Edits to a minibinder against a Sulfolobales phosphoesterase

The target is a phosphoesterase from Sulfolobales.

Target sequence: MKLLVMGNIRFPEPHVESTLSSIIKKEEPETIVLDGDTTQCYWDYECPRVIDVLYVIRSLAPWAQIVYIQGDMDPHAIKCIMAEPRYREEIIATTTYIAEISSTKYFILHGHQGDIDQLRRSISAGPWDWLVVAQHKRLEIDKLARVIYIGGVTKEFPPEARGYLVITDSTHYIRQIRS

Starting binder sequence: GAKELLEEAKEGLKELKAEDEEDDAVQRIEKEYNKYLNEYKTGTAPSEEILEIKLFWLIIAIESRIYILRKYKARR

The predicted pose of the binder on its target:
């Protein structure tokens, strides 16, 4: 099983579709997790942005399950998705997502809700192995803190913070976006 | 069933290719269609239910790509 976790896509940023296409072609994931700030959506009139980015990703990865996690730029997105009958049943729309792969538990959220210590206290009712966040402009695995900073797809992030996370049955790794 | 979903996907793919046969997503969708067609013909799908779910997602992908190409084609 292979999960692709991408944050800060910021659709419809120029050329972002070609970047998404390249990543999806390279990784061929079974599940795509959109870890916040996928697009701007504060209000109902911005719902078309959410629908459009989901159409793009569905067309680039027709085989994949899609998980949409709200960030701080798209707080209205779950309402948009749940209002669309086709997506309400096809797409997991949430504020946090727990992935368990080969007994490793990943708590995935955008991370705008608080600093890392606050996030740990708020979600550590049960054991977890890794916290996965996209809010920070960092692309790094912190083994001591058990935090994975996945950076962002957007060209607005500095090059060293442009990347994504891949989780497989045997390992997880971050990968930098070079273009 | 799967047979009917394959026929619906085939017709949708024909319309999609007429929009832009060279589009990268169109080529991926056609690759997935041929994979699922082969699994149906050879009985090698993981299960009939999984094949039907994948075909349903493929039909959504076809419809989604037609929409995106028509919407953004005039802006390119």
């Amino acid at each position: 099983m292979k999960l692709l976790v991408m944050g800060n896509i910021r659709f419809p940023e120029p050329h972002v579709e070609s970047t998404l296409s390249s990543i999806i072609k390279k990784e061929e994931p079974e599940t795509i997790v959109l870890d916040g700030d996928t697009t701007q959506c504060y209000w109902d009139y911005e719902c078309p942005r959410v629908i459009d980015v989901l159409y793009v990703i569905r067309s680039l990865a027709p085989w994949a399950q899609i998980v949409y996690i709200q960030g701080d730029m798209d707080p209205h997105a779950i309402k948009c998705i749940m209002a669309e009958p086709r997506y309400r049943e096809e797409i997991i729309a949430t504020t946090t997502y727990i992935a368990e792969i080969s007994s490793t538990k990943y708590f995935i959220l955008h991370g705008h809700q608080g600093d890392i210590d606050q996030l740990r206290r708020s979600i550590s009712a049960g054991p977890w192995d890794w916290l996965v966040v996209a809010q920070h402009k960092r692309l790094e695995i912190d083994k001591l803190a058990r935090v994975i900073y996945i950076g962002g797809v957007t060209k607005e992030f500095p090059p060293e913070a442009r990347g994504y996370l891949v989780i497989t049955d045997s390992t997880h790794y971050i990968r930098q976006i070079r273009s | 069933g799967a047979k009917e979903l394959l026929e619906e996907a085939k017709e949708g793919l024909k319309e999609l290719k007429a929009e832009d046969e060279e589009d990268d997503a169109v080529q991926r969708i056609e690759k997935e269609y041929n994979k699922y067609l082969n699994e149906y013909k050879t009985g090698t799908a993981p299960s009939e239910e999984i094949l039907e779910i994948k075909l349903f997602w493929l039909i959504i992908a076809i419809e989604s790509r037609i929409y995106i190409l028509r919407k953004y084609k005039a802006r390119r």

All structures and outcomes here are computed rather than measured, so every effect on binding is a prediction.

Problem 1. In binder helix 2, Asp24 grazes target Ser21 and Ala25 rests against target Ser59. What do D24S and A25E do?

Solution. Predicted affinity falls sharply, and the starting design remains the current lead. No reliable bound arrangement emerges. Glutamate may be too large and polar for the alanine's place, though the two edits cannot be separated.

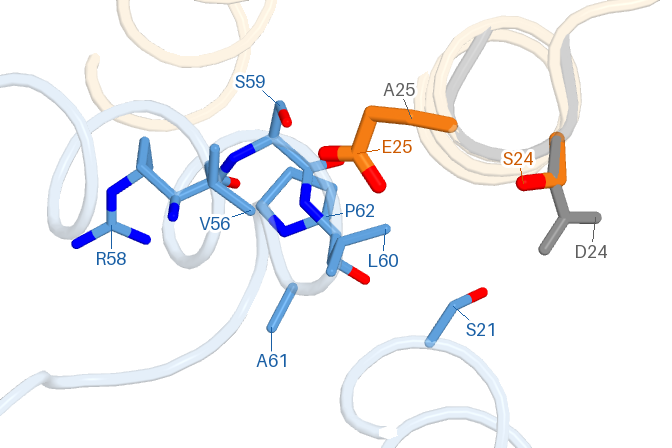
D24S and A25E are overlaid on the starting pose near target Ser21 and Ser59, with old side chains gray, new ones orange and target residues blue. Only one of the repeated predictions is pictured each time, with dashes for its possible hydrogen bonds; the text goes by what most predictions agree on, which may be fewer bonds.

Problem 2. In binder helix 3, Lys54 hydrogen-bonds to the backbone of target Trp63, and Ile68 lies against target Tyr55 and Val56. How do K54R and I68E fare?

Solution. The pair is predicted to be strongly deleterious and is dropped. The binder cannot be placed reliably, perhaps because a charged glutamate suits that hydrophobic patch poorly.

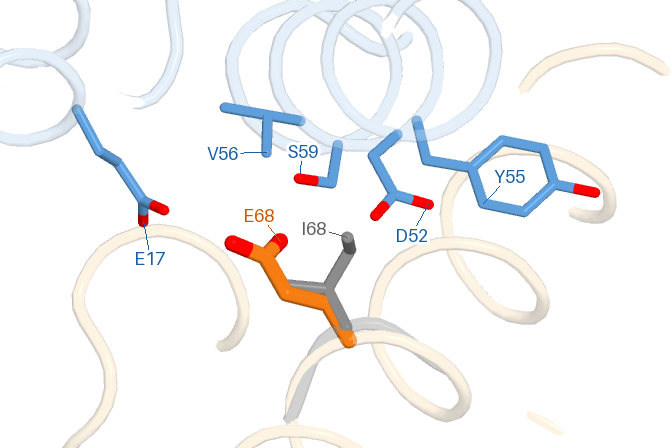
I68E is overlaid on the starting pose beside target Tyr55 and Val56.

Problem 3. Binder Asp24 and Tyr36, in helix 2, lightly brush target Ser21 and Trp63, respectively. What follows from D24H and Y36M?

Solution. The trial is predicted to be neutral, so the current lead stays. His24 hydrogen-bonds to target Ser21, Met36 has no lasting contact, and binder Ile60 gains contact with target Arg58. Added contacts need not bring a predicted gain.

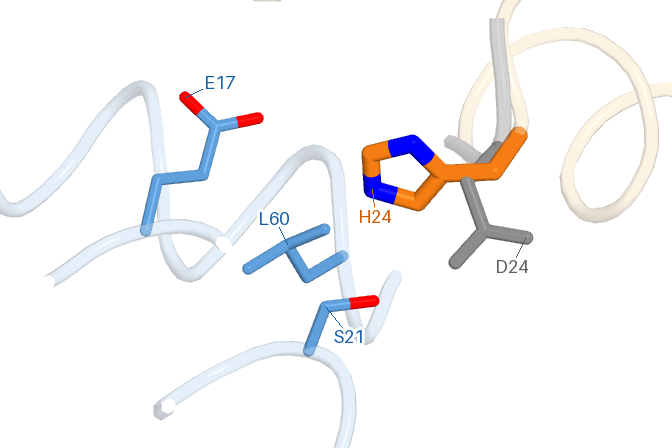
D24H is shown with target Glu17, Ser21 and Leu60.

Problem 4. In binder helix 3, Ile60 leans on target Arg86 and Tyr72 hydrogen-bonds to target Asp52. What is the effect of I60S and Y72R?

Solution. The modelled interface improves, and this variant becomes the current lead. Ser60 touches target Arg58 and hydrogen-bonds to target Glu90, while Arg72 forms a salt bridge with target Glu17. Binder Ile29 now meets target Pro62, and binder Tyr67 loses its hydrogen bond to target Asp52. Both new side chains plausibly suit their charged surroundings, and either could drive the gain.

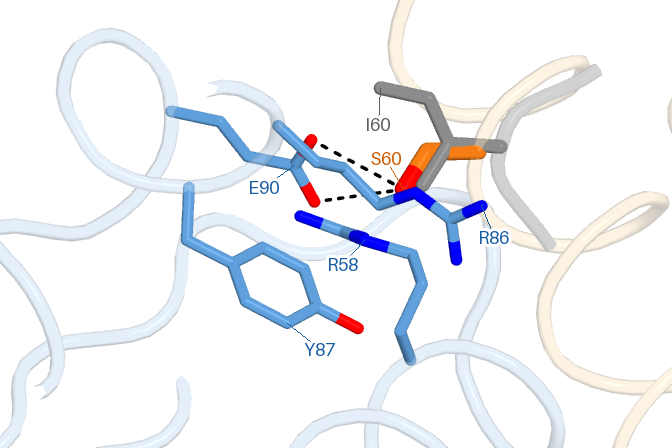
I60S is shown among target Arg58, Arg86 and Glu90.

Problem 5. Binder Leu58 skims target Pro62, and Tyr67, further along helix 3, sits against target Tyr55. How do L58I and Y67R compare with the current lead?

Solution. They bring a large predicted loss and are discarded. No dependable complex is available to explain it. Losing the aromatic packing may matter, as may putting a beta-branched isoleucine in a helix.

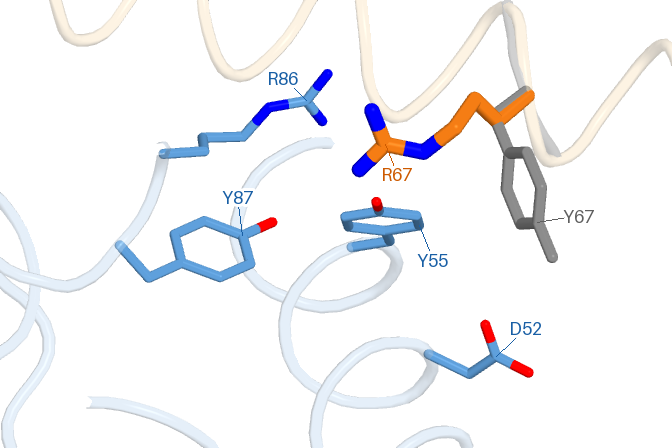
Y67R is overlaid on the current lead's pose near target Asp52 and Tyr55.

Problem 6. In binder helix 2, Arg28 hydrogen-bonds to target Ser21 and to the backbones of target Ser21 and Leu60, while Glu39 has no lasting contact. What do R28F and E39Q do?

Solution. The variant is predicted to bind far worse and is set aside. Its position on the target is uncertain. A likely cause is that the phenylalanine ring cannot donate arginine's hydrogen bonds.

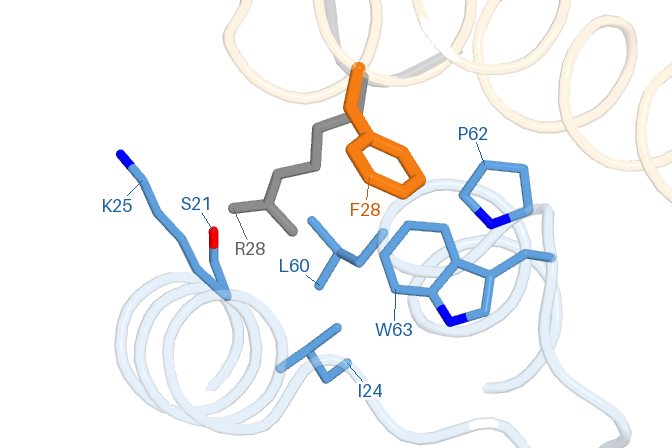
R28F is overlaid on the current lead's pose near target Ser21 and Leu60.

Problem 7. In binder helix 3, Ala61 nestles against target Arg58 and Pro62, and Ile68 against target Tyr55 and Val56. What happens with A61G and I68V?

Solution. Predicted affinity falls, and neither edit is kept. Val68 retains both partners, but Gly61 only grazes target Arg58, Ser59 and Pro62. Binder Leu58 gains packing with target Pro62, and binder Tyr67 regains its bond to target Asp52. Smaller side chains probably fill the interface less well, and glycine may loosen the helix.

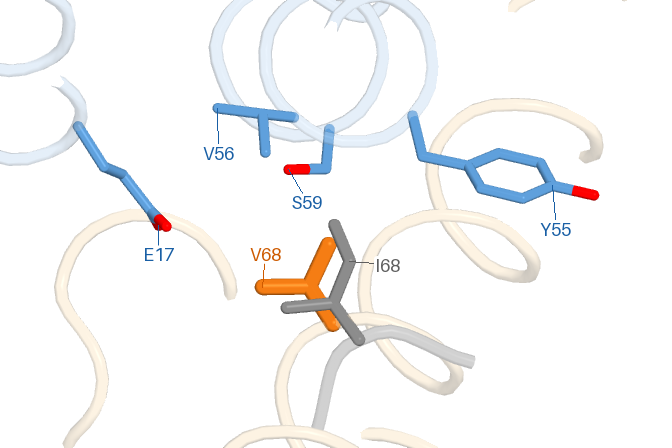
I68V is shown beside target Tyr55 and Val56.

Problem 8. Binder Asp24 now lacks a steady contact, while Ser64 in helix 3 touches target Tyr55 and hydrogen-bonds to target Arg86. How do D24E and S64A fare?

Solution. Predicted affinity rises, and both edits enter the current lead. The longer Glu24 reaches target Lys25 to form a salt bridge. Ala64 gives up the hydrogen bond but stays against target Tyr55. The new charge pair, alanine's preference for helices, or both may be responsible.

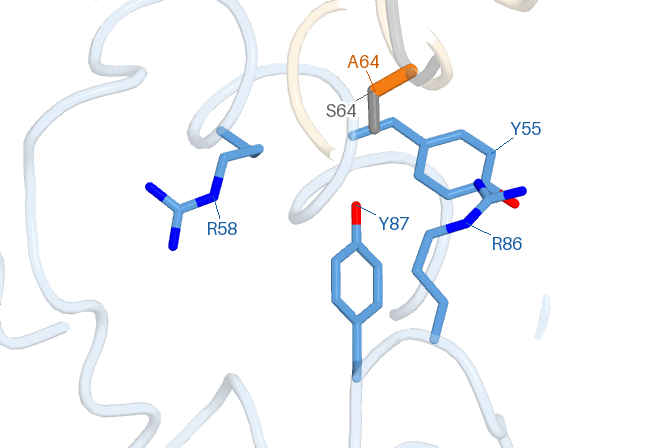
S64A is shown near target Tyr55 and Arg86.

Problem 9. Late in binder helix 3, Ile68 contacts target Tyr55 and Val56, and Arg72 pairs with target Glu17. What results from I68M and R72K?

Solution. The modelled interface deteriorates, so the current lead stands. Met68 keeps the same neighbors, but Lys72 makes no lasting contact. Lysine may lack the reach for the salt bridge, and flexible methionine may fit less snugly.

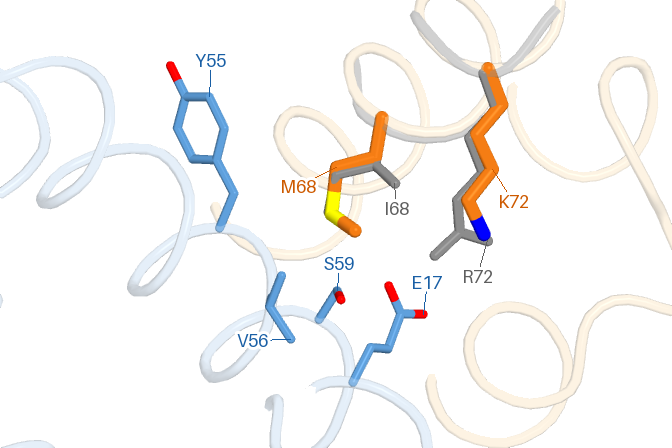
I68M and R72K are shown with target Glu17, Tyr55 and Val56.

Problem 10. In binder helix 2, Arg28 hydrogen-bonds to target Ser21 and Leu60, and Glu32 lies along target Pro62 and Trp63. What do R28F and E32W do?

Solution. They are predicted to be deleterious and are not kept. Trp32 retains both contacts, while Phe28 meets target Trp63 and loses the hydrogen bonds. Aromatic packing apparently does not replace those bonds, consistent with trial 6.

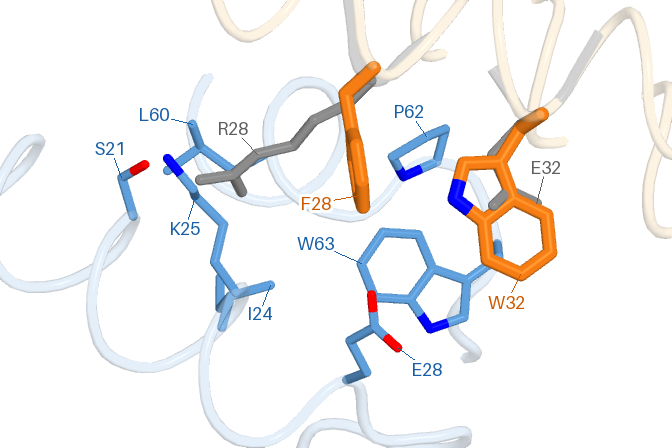
R28F and E32W are shown near target Ser21, Leu60, Pro62 and Trp63.

Problem 11. In binder helix 3, Ala61 sits against target Arg58 and Pro62, and Glu63 forms a salt bridge with target Arg86. What is the effect of A61M and E63A?

Solution. The predicted loss is large, leaving the current lead unchanged. No trustworthy binding arrangement appears. Methionine may overfill a space suited to a methyl group, and alanine cannot maintain the salt bridge.

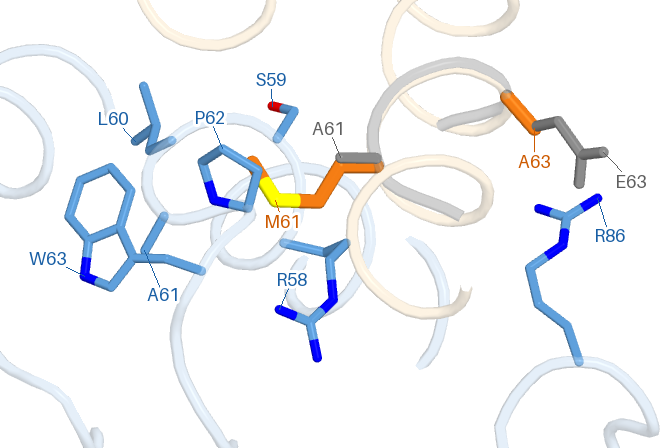
A61M and E63A are overlaid on the current lead's pose near target Arg58, Pro62 and Arg86.

Problem 12. Binder Glu32 touches target Pro62 and Trp63, while Trp57 in helix 3 contacts target Arg58, Trp63, Ala64, Gln65 and Glu90. How do E32L and W57Q fare?

Solution. The modelled interface deteriorates severely, and the edits are dropped. Leu32 keeps its partners, but Gln57 only brushes the target. Binder Ile29, Lys54 and Ser60 lose their contacts with target Pro62, Trp63 and Arg58, respectively. The broad tryptophan ring probably seats this whole region.

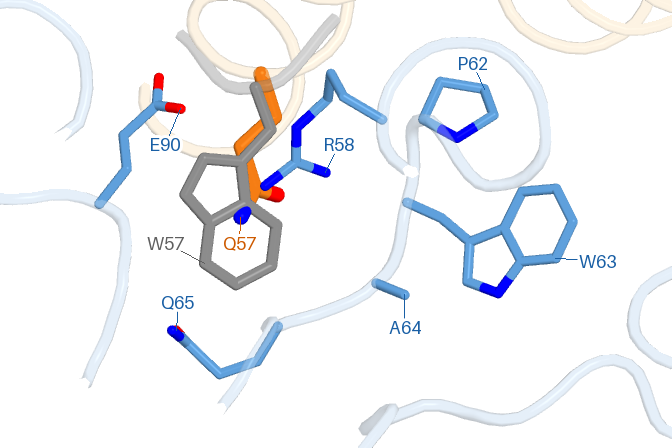
W57Q is shown among target Arg58, Pro62, Trp63 and Ala64.

Problem 13. Starting again from binder Glu32 and Trp57, both against the target surface around Trp63, what do E32Q and W57N do?

Solution. Predicted affinity falls steeply, and the current lead holds. Gln32 preserves its contacts, whereas Asn57 merely skims target Arg58 and Pro62. Binder Ile29 and Lys54 again lose their partners. The shared pattern points to the missing tryptophan, although neither trial isolates it.

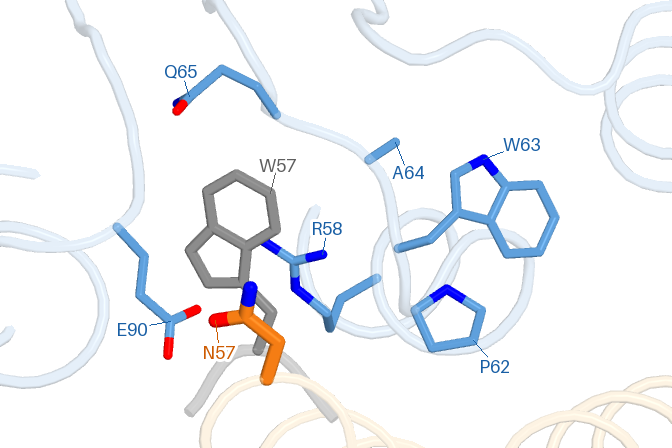
W57N is shown among target Arg58, Pro62 and Trp63.

Problem 14. In binder helix 3, Glu63 pairs with target Arg86, while Arg65 forms a salt bridge with target Glu17 and a hydrogen bond with target Ser59. What follows from E63Q and R65L?

Solution. This variant is predicted to bind much worse and is discarded. It finds no convincing placement, plausibly because the edits remove the binder's charge from both salt bridges.

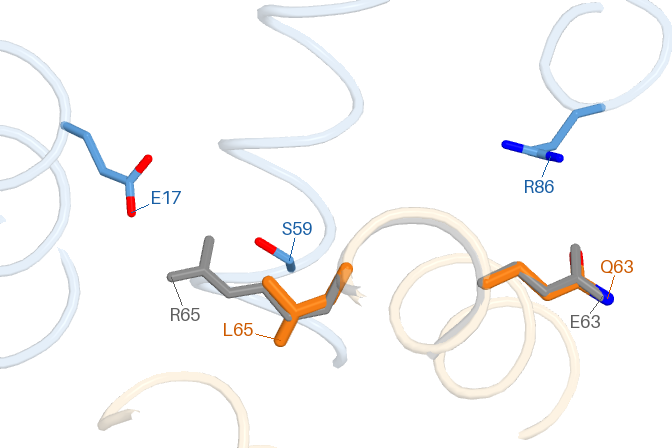
E63Q and R65L are overlaid on the current lead's pose near target Glu17, Ser59 and Arg86.

Problem 15. In binder helix 2, Glu24 pairs with target Lys25, and Glu32 rests on target Pro62 and Trp63. What happens with E24F and E32D?

Solution. A large loss is predicted, so neither edit carries forward. The bound geometry is unresolved. Phenylalanine cannot form the salt bridge, and aspartate may be too short to pack as glutamate does.

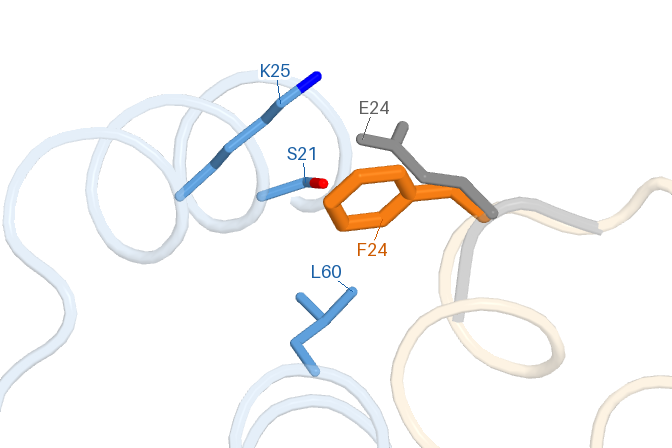
E24F is overlaid on the current lead's pose near target Ser21 and Lys25.

Problem 16. Binder Arg28 hydrogen-bonds to target Ser21 and Leu60, and binder Ile68 touches target Tyr55 and Val56. How do R28E and I68F fare?

Solution. They are predicted to be highly deleterious, and the current lead stays. No reliable complex emerges. Glutamate cannot donate hydrogen bonds to backbone carbonyls, and phenylalanine may be too bulky for the isoleucine's site.

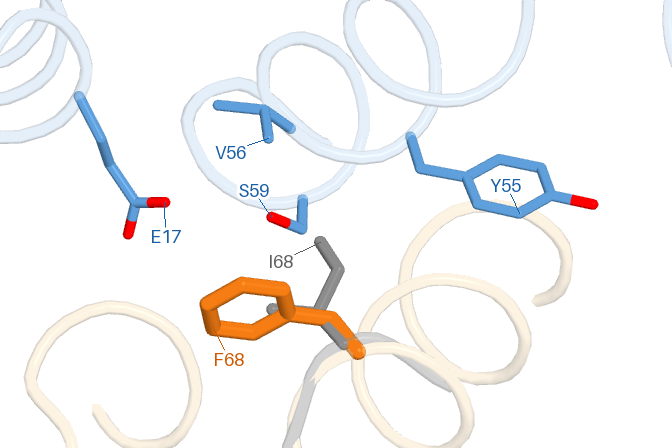
I68F is overlaid on the current lead's pose beside target Tyr55 and Val56.

Problem 17. Binder Glu39 in helix 2 and Phe56 in helix 3 make no steady contact with the target. What do E39Q and F56K do?

Solution. The pair is predicted to be beneficial and joins the current lead. Gln39 still has no lasting contact and Lys56 only grazes target Glu90, so contacts do not explain the gain. Longer-range charge attraction is one possibility. The presence of E39Q here also suggests that R28F drives the loss in trial 6.

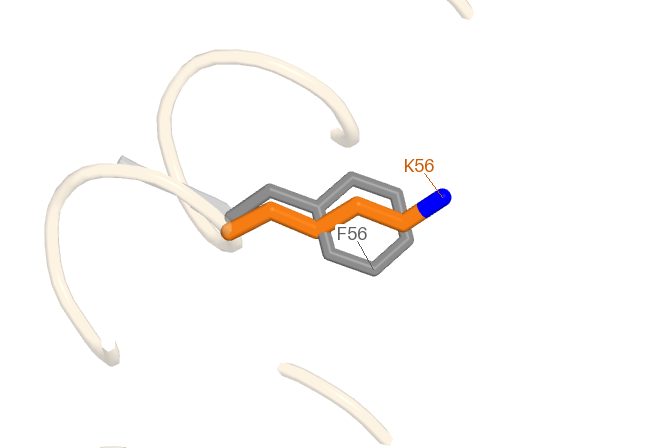
F56K is shown with no target residue close enough to be drawn.

The best design overall carries D24E, E39Q, F56K, I60S, S64A and Y72R. It is predicted to bind far better than the start, with a confidently modelled interface.

Final binder sequence: GAKELLEEAKEGLKELKAEDEEDEAVQRIEKEYNKYLNQYKTGTAPSEEILEIKLKWLISAIEARIYILRKRKARR

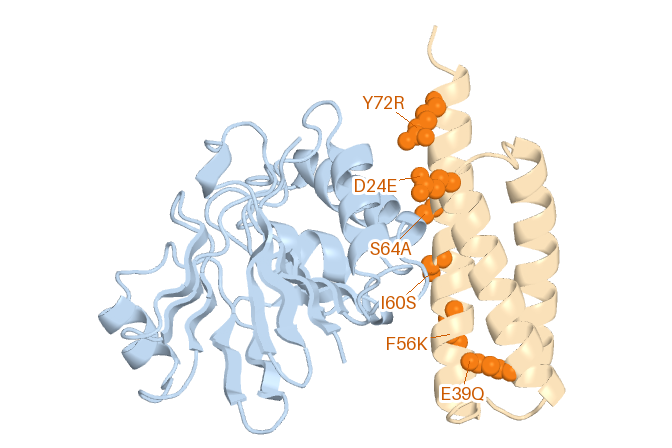
The final complex has the target in pale blue and the binder in pale orange, with side chains that differ from the start as orange spheres.

The predictions favor a binder whose helix 3 supplies a large aromatic at position 57, small side chains at 60, 61 and 64, and tyrosine at 67 and isoleucine at 68 against target Tyr55. Around that core they favor complementary charges: binder Glu24 with target Lys25, binder Glu63 with target Arg86, binder Lys71 with target Asp52, and binder Arg65 and Arg72 with target Glu17. Binder Arg28 and Lys54 donate hydrogen bonds to the target backbone, while binder Ile29 and Glu32 cover target Pro62.

Because the edits come in pairs, single-position preferences remain inferences. The predictions argue against shrinking binder Trp57, replacing Arg28, making Ala61 larger or smaller, changing the shape or charge of Ile68, and giving up the salt bridges.